# Nanobody designs against a Rosistilla response regulatory domain-containing protein

The target was a response regulatory domain-containing protein from Rosistilla.

Target sequence: MMPHALLLSTDLFFASRIKSAATEAGYEMSMGKSVEKVTLKDDLRVVIVDLATTGSTVEAISEHIHQQTPTAKLIAFGPHVQTGRLDAAREAGFDLVLTRGQLDRGLSQLFPEL

Starting nanobody, numbered sequentially along the chain: EVQLVESGGGLVQAGGSLGLSCSASGLTFSDYSFGWYRQAPGKQREFVARIFPNGVIIYADTVKGRFTISRDNAKNTVYLQMNSLKPEDTAVYYCSSHDIFVPDYWGQGTLVTVSS

In silico complex, binder last:
């Protein structure tokens, strides 16, 4: 069974880049907009949240993931100028919060080693 | 090399209190988040509480208001204070360390039994 990643985003540019990195790391990836509407796959290791396009609040995402698959890593990214959204994710219990530039420079590091 | 050792489990009457400790060695304690998890016989392991290096705390809904997680970085120890215990809280309680770039580490567990 392959480890799984979930991306909450509607941005096709970032989705394509993140999907390529997931594949190189040996992950299958699902994509959705709102955490309440996606099926959480078995062996979900990481959830990546696009703060600019997700359909759920960071609080709702954190609550859902910690309740349902608490060992999954929870990563957020967003525009560097949206400091309020970045700070909200930090206060909601995300394992890592990145600007878009930091995400671009560290794509391979998003996926926990198998 | 990394070791997490839980202690403090035992038998307690419903309505009572019990404090658990998790001693960590072999890691840079202040860099990790730590979680408490529990597993009752025949059930899946479930989340109880998590504490992050920046002080953020998350609780499962079933324990909010009754359980308190804390950490002491000087003693490399994570605590779980459990109050108002119910028979449903009976489980083996596990401590786990979490970091984004390394696998989780787990302790051996400590048994908590809450009698009615």
């Amino acid at each position: 069974m392959m480890p799984h990643a979930l991306l909450l985003s509607t941005d096709l540019f970032f989705a394509s880049r993140i999907k390529s990195a997931a594949t190189e790391a040996g992950y299958e990836m699902s994509m959705g907009k709102s955490v309440e509407k996606v099926t959480l796959k078995d062996d979900l290791r990481v959830v990546i949240v696009d703060l600019a396009t997700t359909g759920s609040t960071v609080e709702a995402i954190s609550e859902h993931i910690h309740q349902q698959t608490p060992t999954a890593k929870l990563i957020a990214f967003g525009p560097h100028v949206q400091t309020g959204r970045l700070d909200a994710a930090r206060e909601a219990g995300f394992d890592l919060v990145l600007t878009r530039g930091q995400l671009d420079r560290g794509l391979s590091q998003l996926f926990p080693e198998l | 090399e990394v070791q997490l050792v839980e202690s403090g489990g035992g038998l307690v009457q419903a309505g009572g209190s019990l404090g658990l400790s998790c001693s960590a060695s072999g890691l840079t304690f202040s860099d990790y988040s730590f979680g408490w998890y529990r597993q009752a016989p025949g059930k899946q392991r479930e989340f109880v509480a998590r504490i992050f290096p920046n002080g953020v705390i998350i609780y499962a809904d079933t324990v909010k208001g009754r359980f308190t997680i804390s950490r002491d970085n000087a003693k490399n120890t994570v605590y779980l204070q459990m109050n108002s215990l119910k028979p449903e809280d009976t489980a083996v309680y596990y401590c786990s360390s979490h970091d984004i770039f390394v696998p989780d580490y787990w302790g051996q567990g400590t048994l908590v039994t809450v009698s009615s």

All structures, and all judgments of whether an edit raised, lowered or preserved binding, were computed rather than measured.

Design 1. With p.Phe101Met + p.Asp104Glu installed, the binder was predicted to be far inferior to the starting nanobody, the initial parent sequence. In CDR3, Phe101 had rested against target Gln109, and Asp104 had formed a salt bridge with target Lys73. The variant could not be placed on the target with confidence, so the effects of losing the ring and lengthening the acid could not be separated.

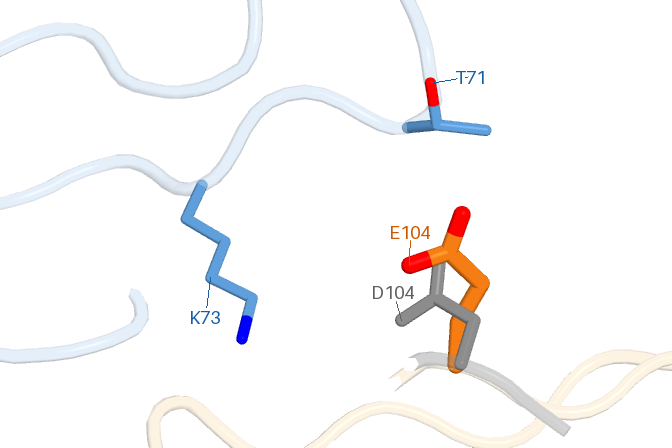
Binder edit p.Asp104Glu near target Thr71 and Lys73, with the old side chain in gray, the new one in orange and target residues in blue. Each close-up shows one of several predicted models, with close polar atoms joined by dashes; the text follows the consensus of the predictions, so the two can differ.

Design 2. With p.Phe52Ile + p.Tyr59Val, the modelled association with the target seemed to deteriorate sharply. Both edits removed rings from CDR2, where Phe52 had covered target Gly93 and Tyr59 had made no consistent contact. Glycine leaves backbone exposed, which a flat ring may cover better than a branched chain, but no reliable complex emerged to test this.

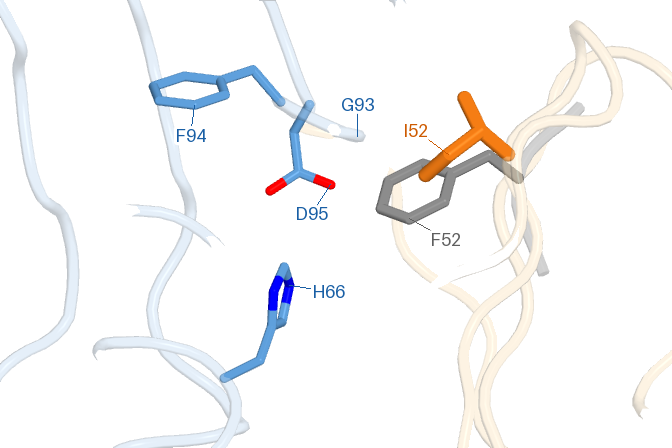
Binder edit p.Phe52Ile near target His66, Gly93, Phe94 and Asp95.

Design 3. The variant p.Asp99Gly + p.Ile100Val had increased predicted affinity and became the parent sequence. In CDR3, Gly99 kept the backbone hydrogen bond that Asp99 had made to target Lys73. Ile100 had lain against target Lys73, Ile75 and Leu96, whereas Val100 met Asp95 and Leu96, and binder Phe101 now also reached target Leu96. Smaller side chains may have let the loop settle more closely, though neither edit could be credited alone.

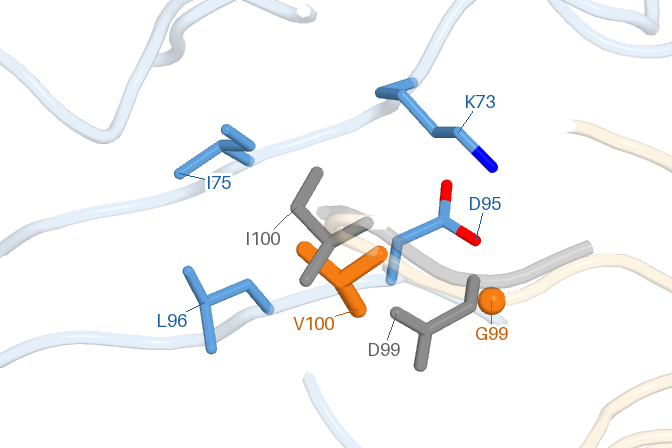
Binder edits p.Ile100Val and p.Asp99Gly near target Lys73, Ile75, Asp95 and Leu96.

Design 4. For p.His98Arg + p.Phe101Leu against the parent sequence, the advantage in predicted binding went heavily to the parent. In CDR3, His98 had only grazed target Lys73. Arg98 formed a salt bridge with target Asp95 and hydrogen-bonded to the backbone of Pro70, Thr71 and Ala72, but brought its positive charge close to Lys73. Leu101 left target Leu96, kept Gln109 and reached Leu110 and Pro112, while binder Val100 lost target Asp95. Charge repulsion or altered packing may have outweighed the new bonds.

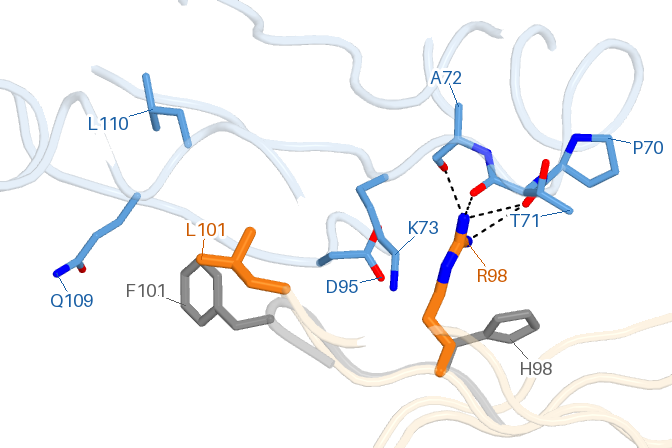
Binder edits p.His98Arg and p.Phe101Leu near target Pro70, Thr71, Ala72, Lys73, Asp95, Gln109 and Leu110.

Design 5. After p.His98Arg + p.Gly99Leu + p.Val102Glu, predicted affinity for the target improved, and this design became the parent sequence. Arg98 bonded to the backbone of target Thr71 and Ala72 and paired with Asp95, which lost its salt bridge to binder Arg50. Leu99 kept the backbone hydrogen bond to target Lys73, and Glu102 made one where Val102 had scarcely touched. Binder Tyr37, Phe52 and Ile58 gained contacts with target Pro70, Phe94 and Ala92, respectively. The new acid may have offset the repulsion between Arg98 and target Lys73, although its contribution was not isolated.

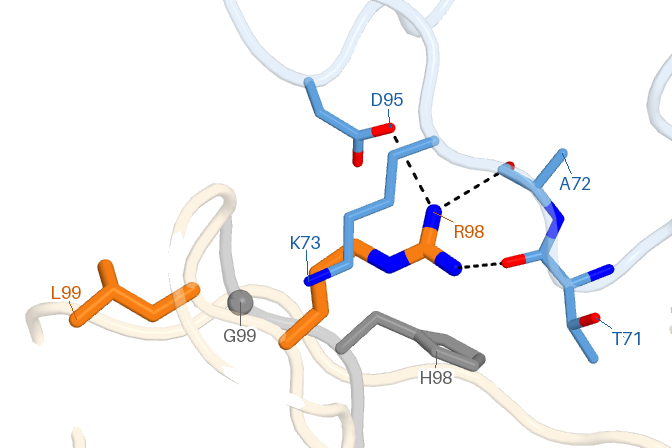
Binder edits p.His98Arg and p.Gly99Leu near target Thr71, Ala72, Lys73 and Asp95.

Design 6. Predicted affinity after p.Phe52Ile + p.Phe101Leu + p.Glu102Gln was reduced. Ile52 kept target Gly93 but lost Phe94. Leu101 retained target Gln109 and a backbone hydrogen bond with Glu113, while giving up Leu96 and Leu110. Gln102 preserved the backbone bond to target Lys73 without the negative charge. Lost packing and lost charge were both plausible causes.

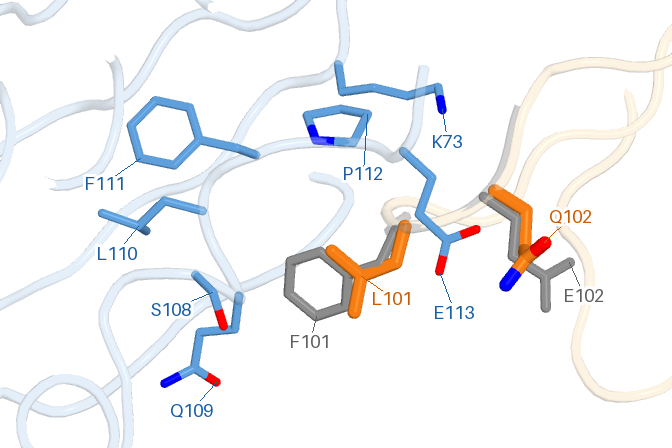
Binder edits p.Phe101Leu and p.Glu102Gln near target Lys73 and the stretch from Ser108 to Glu113.

Design 7. With p.Phe52Ile + p.Ile58Val + p.Arg98Lys installed, the binder was expected to be much weaker than the parent sequence. No dependable binding mode was found. The CDR2 edits trimmed side chains that had covered target Ala92, Gly93 and Phe94. Lysine kept the charge at binder position 98 but lacked the guanidinium group, which can bridge an acid and backbone carbonyls at once. Any of these changes could have mattered.

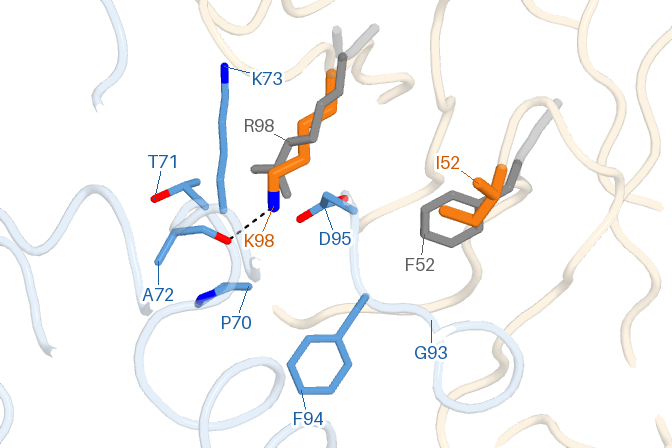
Binder edits p.Arg98Lys and p.Phe52Ile near target Pro70 to Lys73 and Gly93 to Asp95.

Design 8. With p.Val100Trp, the modelled association seemed to hold, and the parent sequence was retained. Trp100 kept valine's contacts with target Ile75, Asp95 and Leu96 and its backbone bond to Lys73. It also reached target Val46, Leu74 and Pro112 and hydrogen-bonded to the backbone of Leu110. However, binder Phe101 lost target Leu96 and Leu110, suggesting that the large ring gained surface at its neighbor's expense.

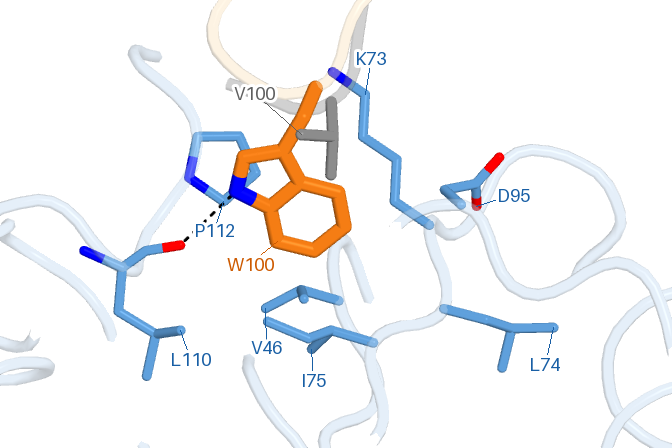
Binder edit p.Val100Trp near target Val46, Lys73, Leu74, Ile75, Asp95, Leu110 and Pro112.

Design 9. The variant p.Val100Glu had greatly decreased predicted affinity relative to the parent sequence. Glu100 kept the backbone bond to target Lys73 but lost the packing against Ile75, Asp95 and Leu96. Binder Phe101 lost its bond with target Glu113, and binder Asp104 its salt bridge with target Lys73. A carboxylate was probably ill suited to a largely hydrophobic patch bordered by another acid.

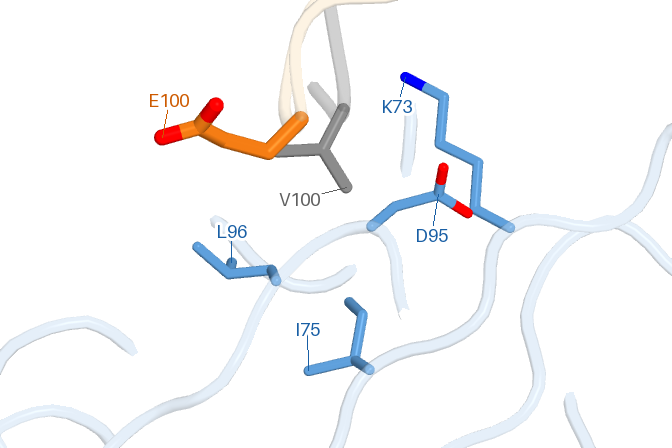
Binder edit p.Val100Glu near target Lys73, Ile75, Asp95 and Leu96.

Design 10. Between p.Val56Leu + p.Ile58Tyr + p.Arg98Tyr and the parent sequence, predicted binding strongly favored the parent. The variant yielded no trustworthy complex. Val56 and Ile58 had fitted against target Glu91, Ala92 and Gly93, where larger side chains might have been crowded, and tyrosine could not reproduce the salt bridge from Arg98 to target Asp95.

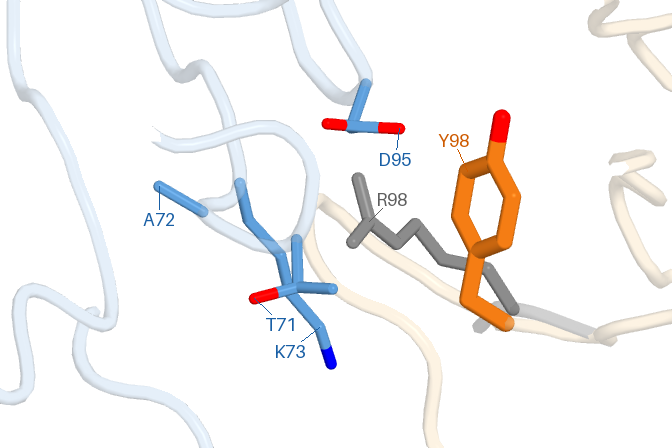
Binder edit p.Arg98Tyr, laid onto the parent's pose, near target Thr71, Ala72, Lys73 and Asp95.

Design 11. Once p.Arg98His + p.Val100Ile had restored two starting residues, predicted affinity worsened greatly. His98 only brushed target Lys73, with none of arginine's bonds to Thr71, Ala72 or Asp95. Ile100 kept valine's packing partners but not its backbone bond to target Lys73. Binder Arg50 paired with target Asp95 again, and the contacts gained by Tyr37, Phe52 and Ile58 in design 5 disappeared. This suggested that Arg98 helped set the seating of the whole nanobody, though it was not changed alone.

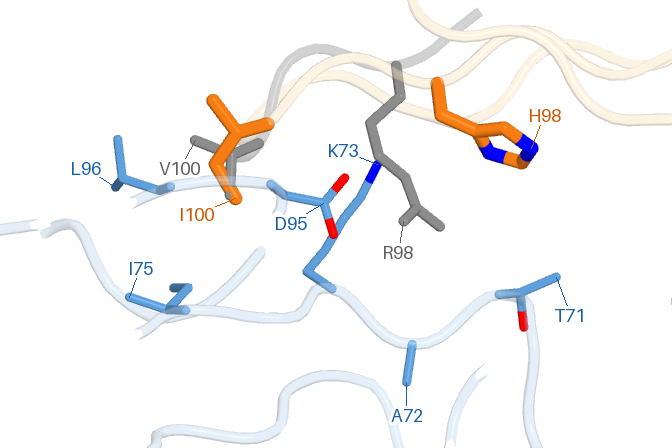
Binder edits p.Val100Ile and p.Arg98His near target Thr71, Ala72, Lys73, Ile75, Asp95 and Leu96.

Design 12. Computed affinity after p.Arg98His + p.Val100Phe + p.Phe101Tyr was much reduced, and the variant's position on the target was uncertain. The edits removed the arginine that paired with target Asp95 and enlarged both residues facing target Leu96. Since tryptophan had been tolerated at binder position 100, bulk there alone was an unlikely explanation.

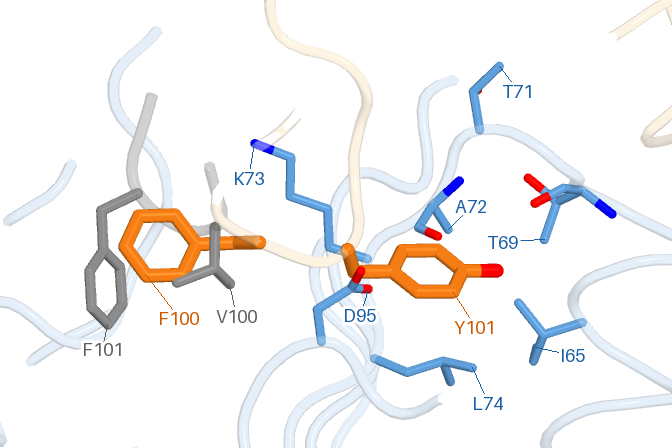
Binder edits p.Phe101Tyr and p.Val100Phe, laid onto the parent's pose, with target Ile65, Thr69, Thr71 to Leu74 and Asp95.

Design 13. With p.Val56Pro installed, the binder was predicted to be inferior. Pro56 touched target Glu91 as valine had, yet binder Phe101, away in CDR3, lost its backbone bond with target Glu113. Proline may have constrained CDR2 and shifted the fit, but the local contacts did not explain the loss.

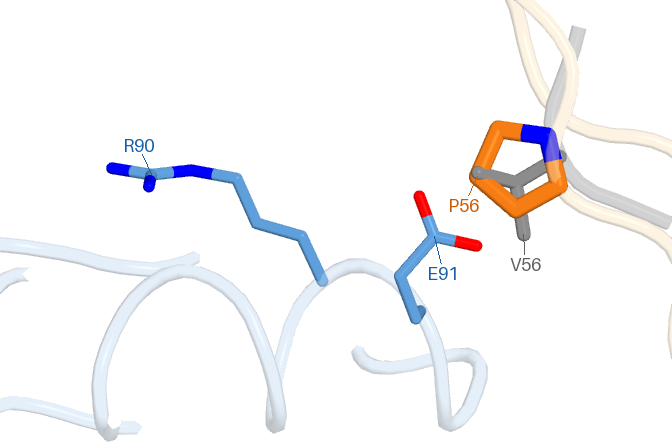
Binder edit p.Val56Pro near target Arg90 and Glu91.

Design 14. With p.Phe101Leu, the modelled association seemed to improve, and this design became the parent sequence. Leu101 kept target Gln109 and the backbone bond with Glu113 but no longer reached Leu96 or Leu110. Binder Arg98 and Leu99 lost hydrogen bonds to target Ala72 and Lys73, respectively, so the contacts did not account for the gain. The result did point to p.Phe52Ile, p.Glu102Gln or both as the liability in design 6. The contrast with design 4, which also held Arg98 and Leu101, suggested that this pair needed Leu99, Glu102 or both.

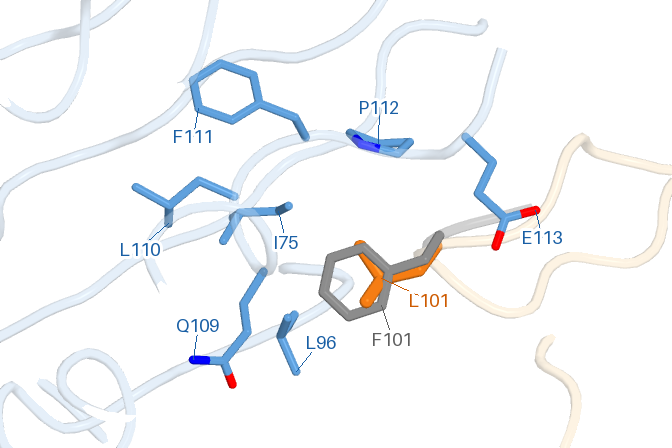
Binder edit p.Phe101Leu near target Ile75, Leu96 and Gln109 to Glu113.

Design 15. The variant p.Asp104Glu had far lower predicted affinity than the parent sequence. Asp104 had formed a salt bridge with target Lys73, whereas Glu104 made only glancing contact with Thr71 and Lys73. Binder Arg98 also lost its packing against target Asp95. With the charge unchanged, the extra methylene probably misplaced the carboxylate, which may also have contributed in design 1.

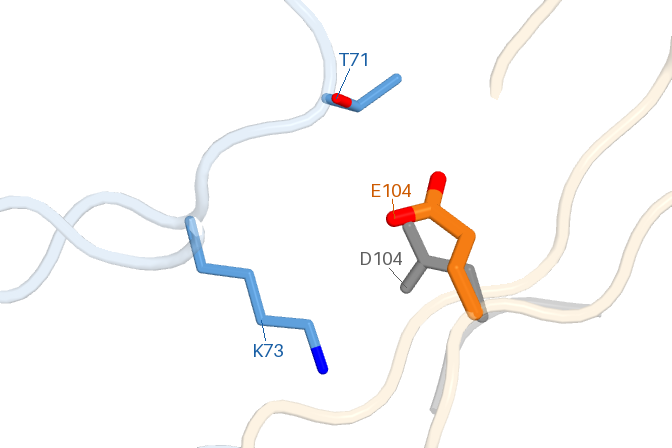
Binder edit p.Asp104Glu near target Thr71 and Lys73.

Design 16. For p.Ser33Pro + p.Phe52Ile + p.Pro103Arg against the parent sequence, the computed advantage lay with the parent by a wide margin. No credible complex was obtained. Ser33 in CDR1 had been at the edge of target Asp95, and Pro103 in CDR3 at the edge of Lys73, Glu113 and Leu114. Adding one proline and removing another could have reshaped both loops, while Ile52 again took away the ring over target Gly93 and Phe94.

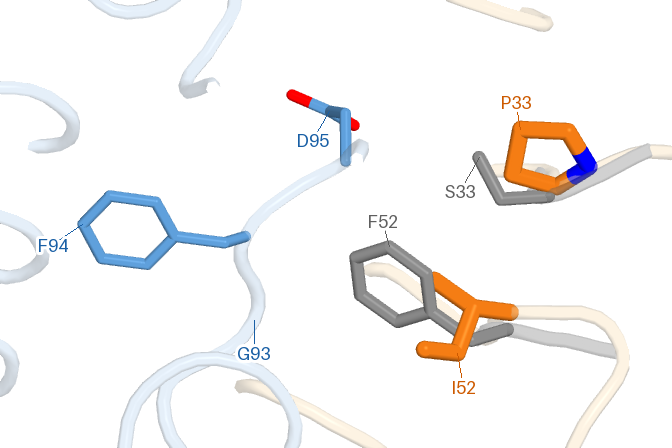
Binder edits p.Phe52Ile and p.Ser33Pro, laid onto the parent's pose, near target Gly93, Phe94 and Asp95.

Design 17. With p.Val56Lys entered, predicted affinity worsened markedly. Lys56 kept valine's contact with target Glu91 and added a salt bridge and a hydrogen bond to its backbone. However, binder Phe52 lost target Phe94, and binder Ile58 lost target Ala92. An exposed ion pair often contributes little, and this one apparently failed to repay the disturbed CDR2 packing.

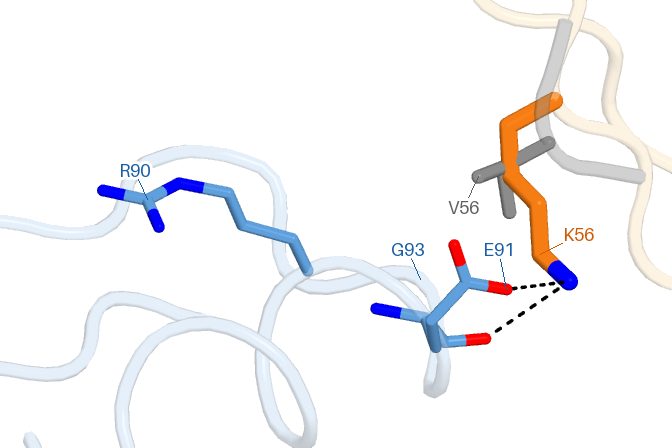
Binder edit p.Val56Lys near target Arg90, Glu91 and Gly93.

Design 18. Expected affinity after p.Ile58Asn was greatly reduced. Ile58 had covered target Ala92 and Gly93, whereas Asn58 hydrogen-bonded to the backbone of Glu91 instead. An amide must shed water to make such a bond, so it was probably a poor exchange for nonpolar contact.

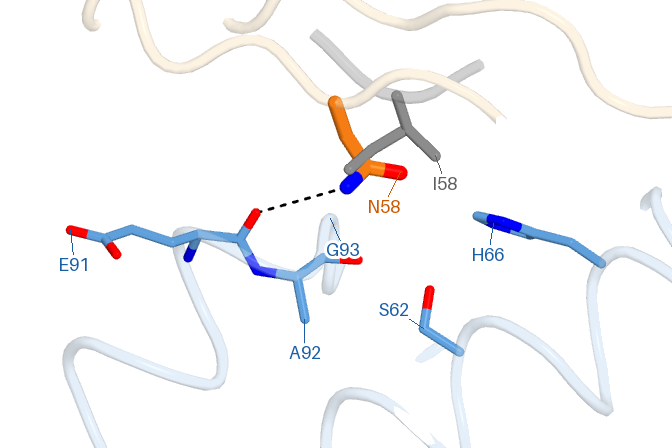
Binder edit p.Ile58Asn near target Ser62, His66, Glu91, Ala92 and Gly93.

Design 19. With p.Phe52Lys + p.Val56Leu + p.Val100Ile installed, the binder was predicted to be far inferior. Lys52 traded packing against target Gly93 and Phe94 for a hydrogen bond to the Phe94 backbone, and binder Ile58 lost target Ala92. Leu56 and Ile100 largely preserved their predecessors' contacts, making the lost ring the likeliest cause, though not an isolated one.

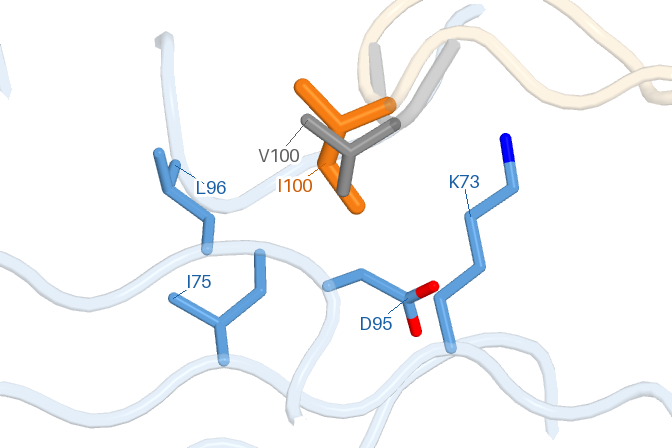
Binder edit p.Val100Ile near target Lys73, Ile75, Asp95 and Leu96.

The best overall was design 14, which differed from the start by p.His98Arg + p.Asp99Leu + p.Ile100Val + p.Phe101Leu + p.Val102Glu, all in CDR3. It was predicted to bind far better than the starting nanobody, with a confidently modelled interface.

Final sequence: EVQLVESGGGLVQAGGSLGLSCSASGLTFSDYSFGWYRQAPGKQREFVARIFPNGVIIYADTVKGRFTISRDNAKNTVYLQMNSLKPEDTAVYYCSSRLVLEPDYWGQGTLVTVSS

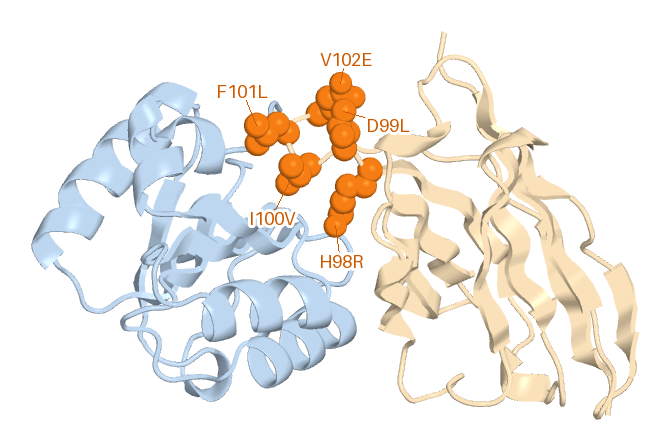
The whole final complex, with the target in pale blue, the binder in pale orange and side chains that differ from the start as orange spheres.

The predictions favored a CDR3 organized around target Lys73 and Asp95. This meant arginine at binder position 98 to reach Asp95 and the Thr71 backbone, aspartate at 104 to pair with Lys73, and backbone hydrogen bonds to Lys73 from positions 100 and 102. Arg98 was favored in the company of Leu99 and Glu102. Position 100 called for a hydrophobic side chain against target Ile75 and Leu96, with valine and tryptophan about equal. In this loop, leucine was preferred to phenylalanine at 101, beside target Gln109 and Glu113.

In CDR2, the predictions favored nonpolar cover for target Glu91 to Phe94, supplied by Val56, Ile58 and probably the ring of Phe52, which was never edited alone. Framework residues Tyr37, Phe47 and Trp106 met target Pro70, His66 and Thr71, respectively, and went untested. The predictions disfavored glutamate at binder position 100 or 104, proline or lysine at 56 and asparagine at 58, and more generally a new polar bond gained at the cost of existing packing.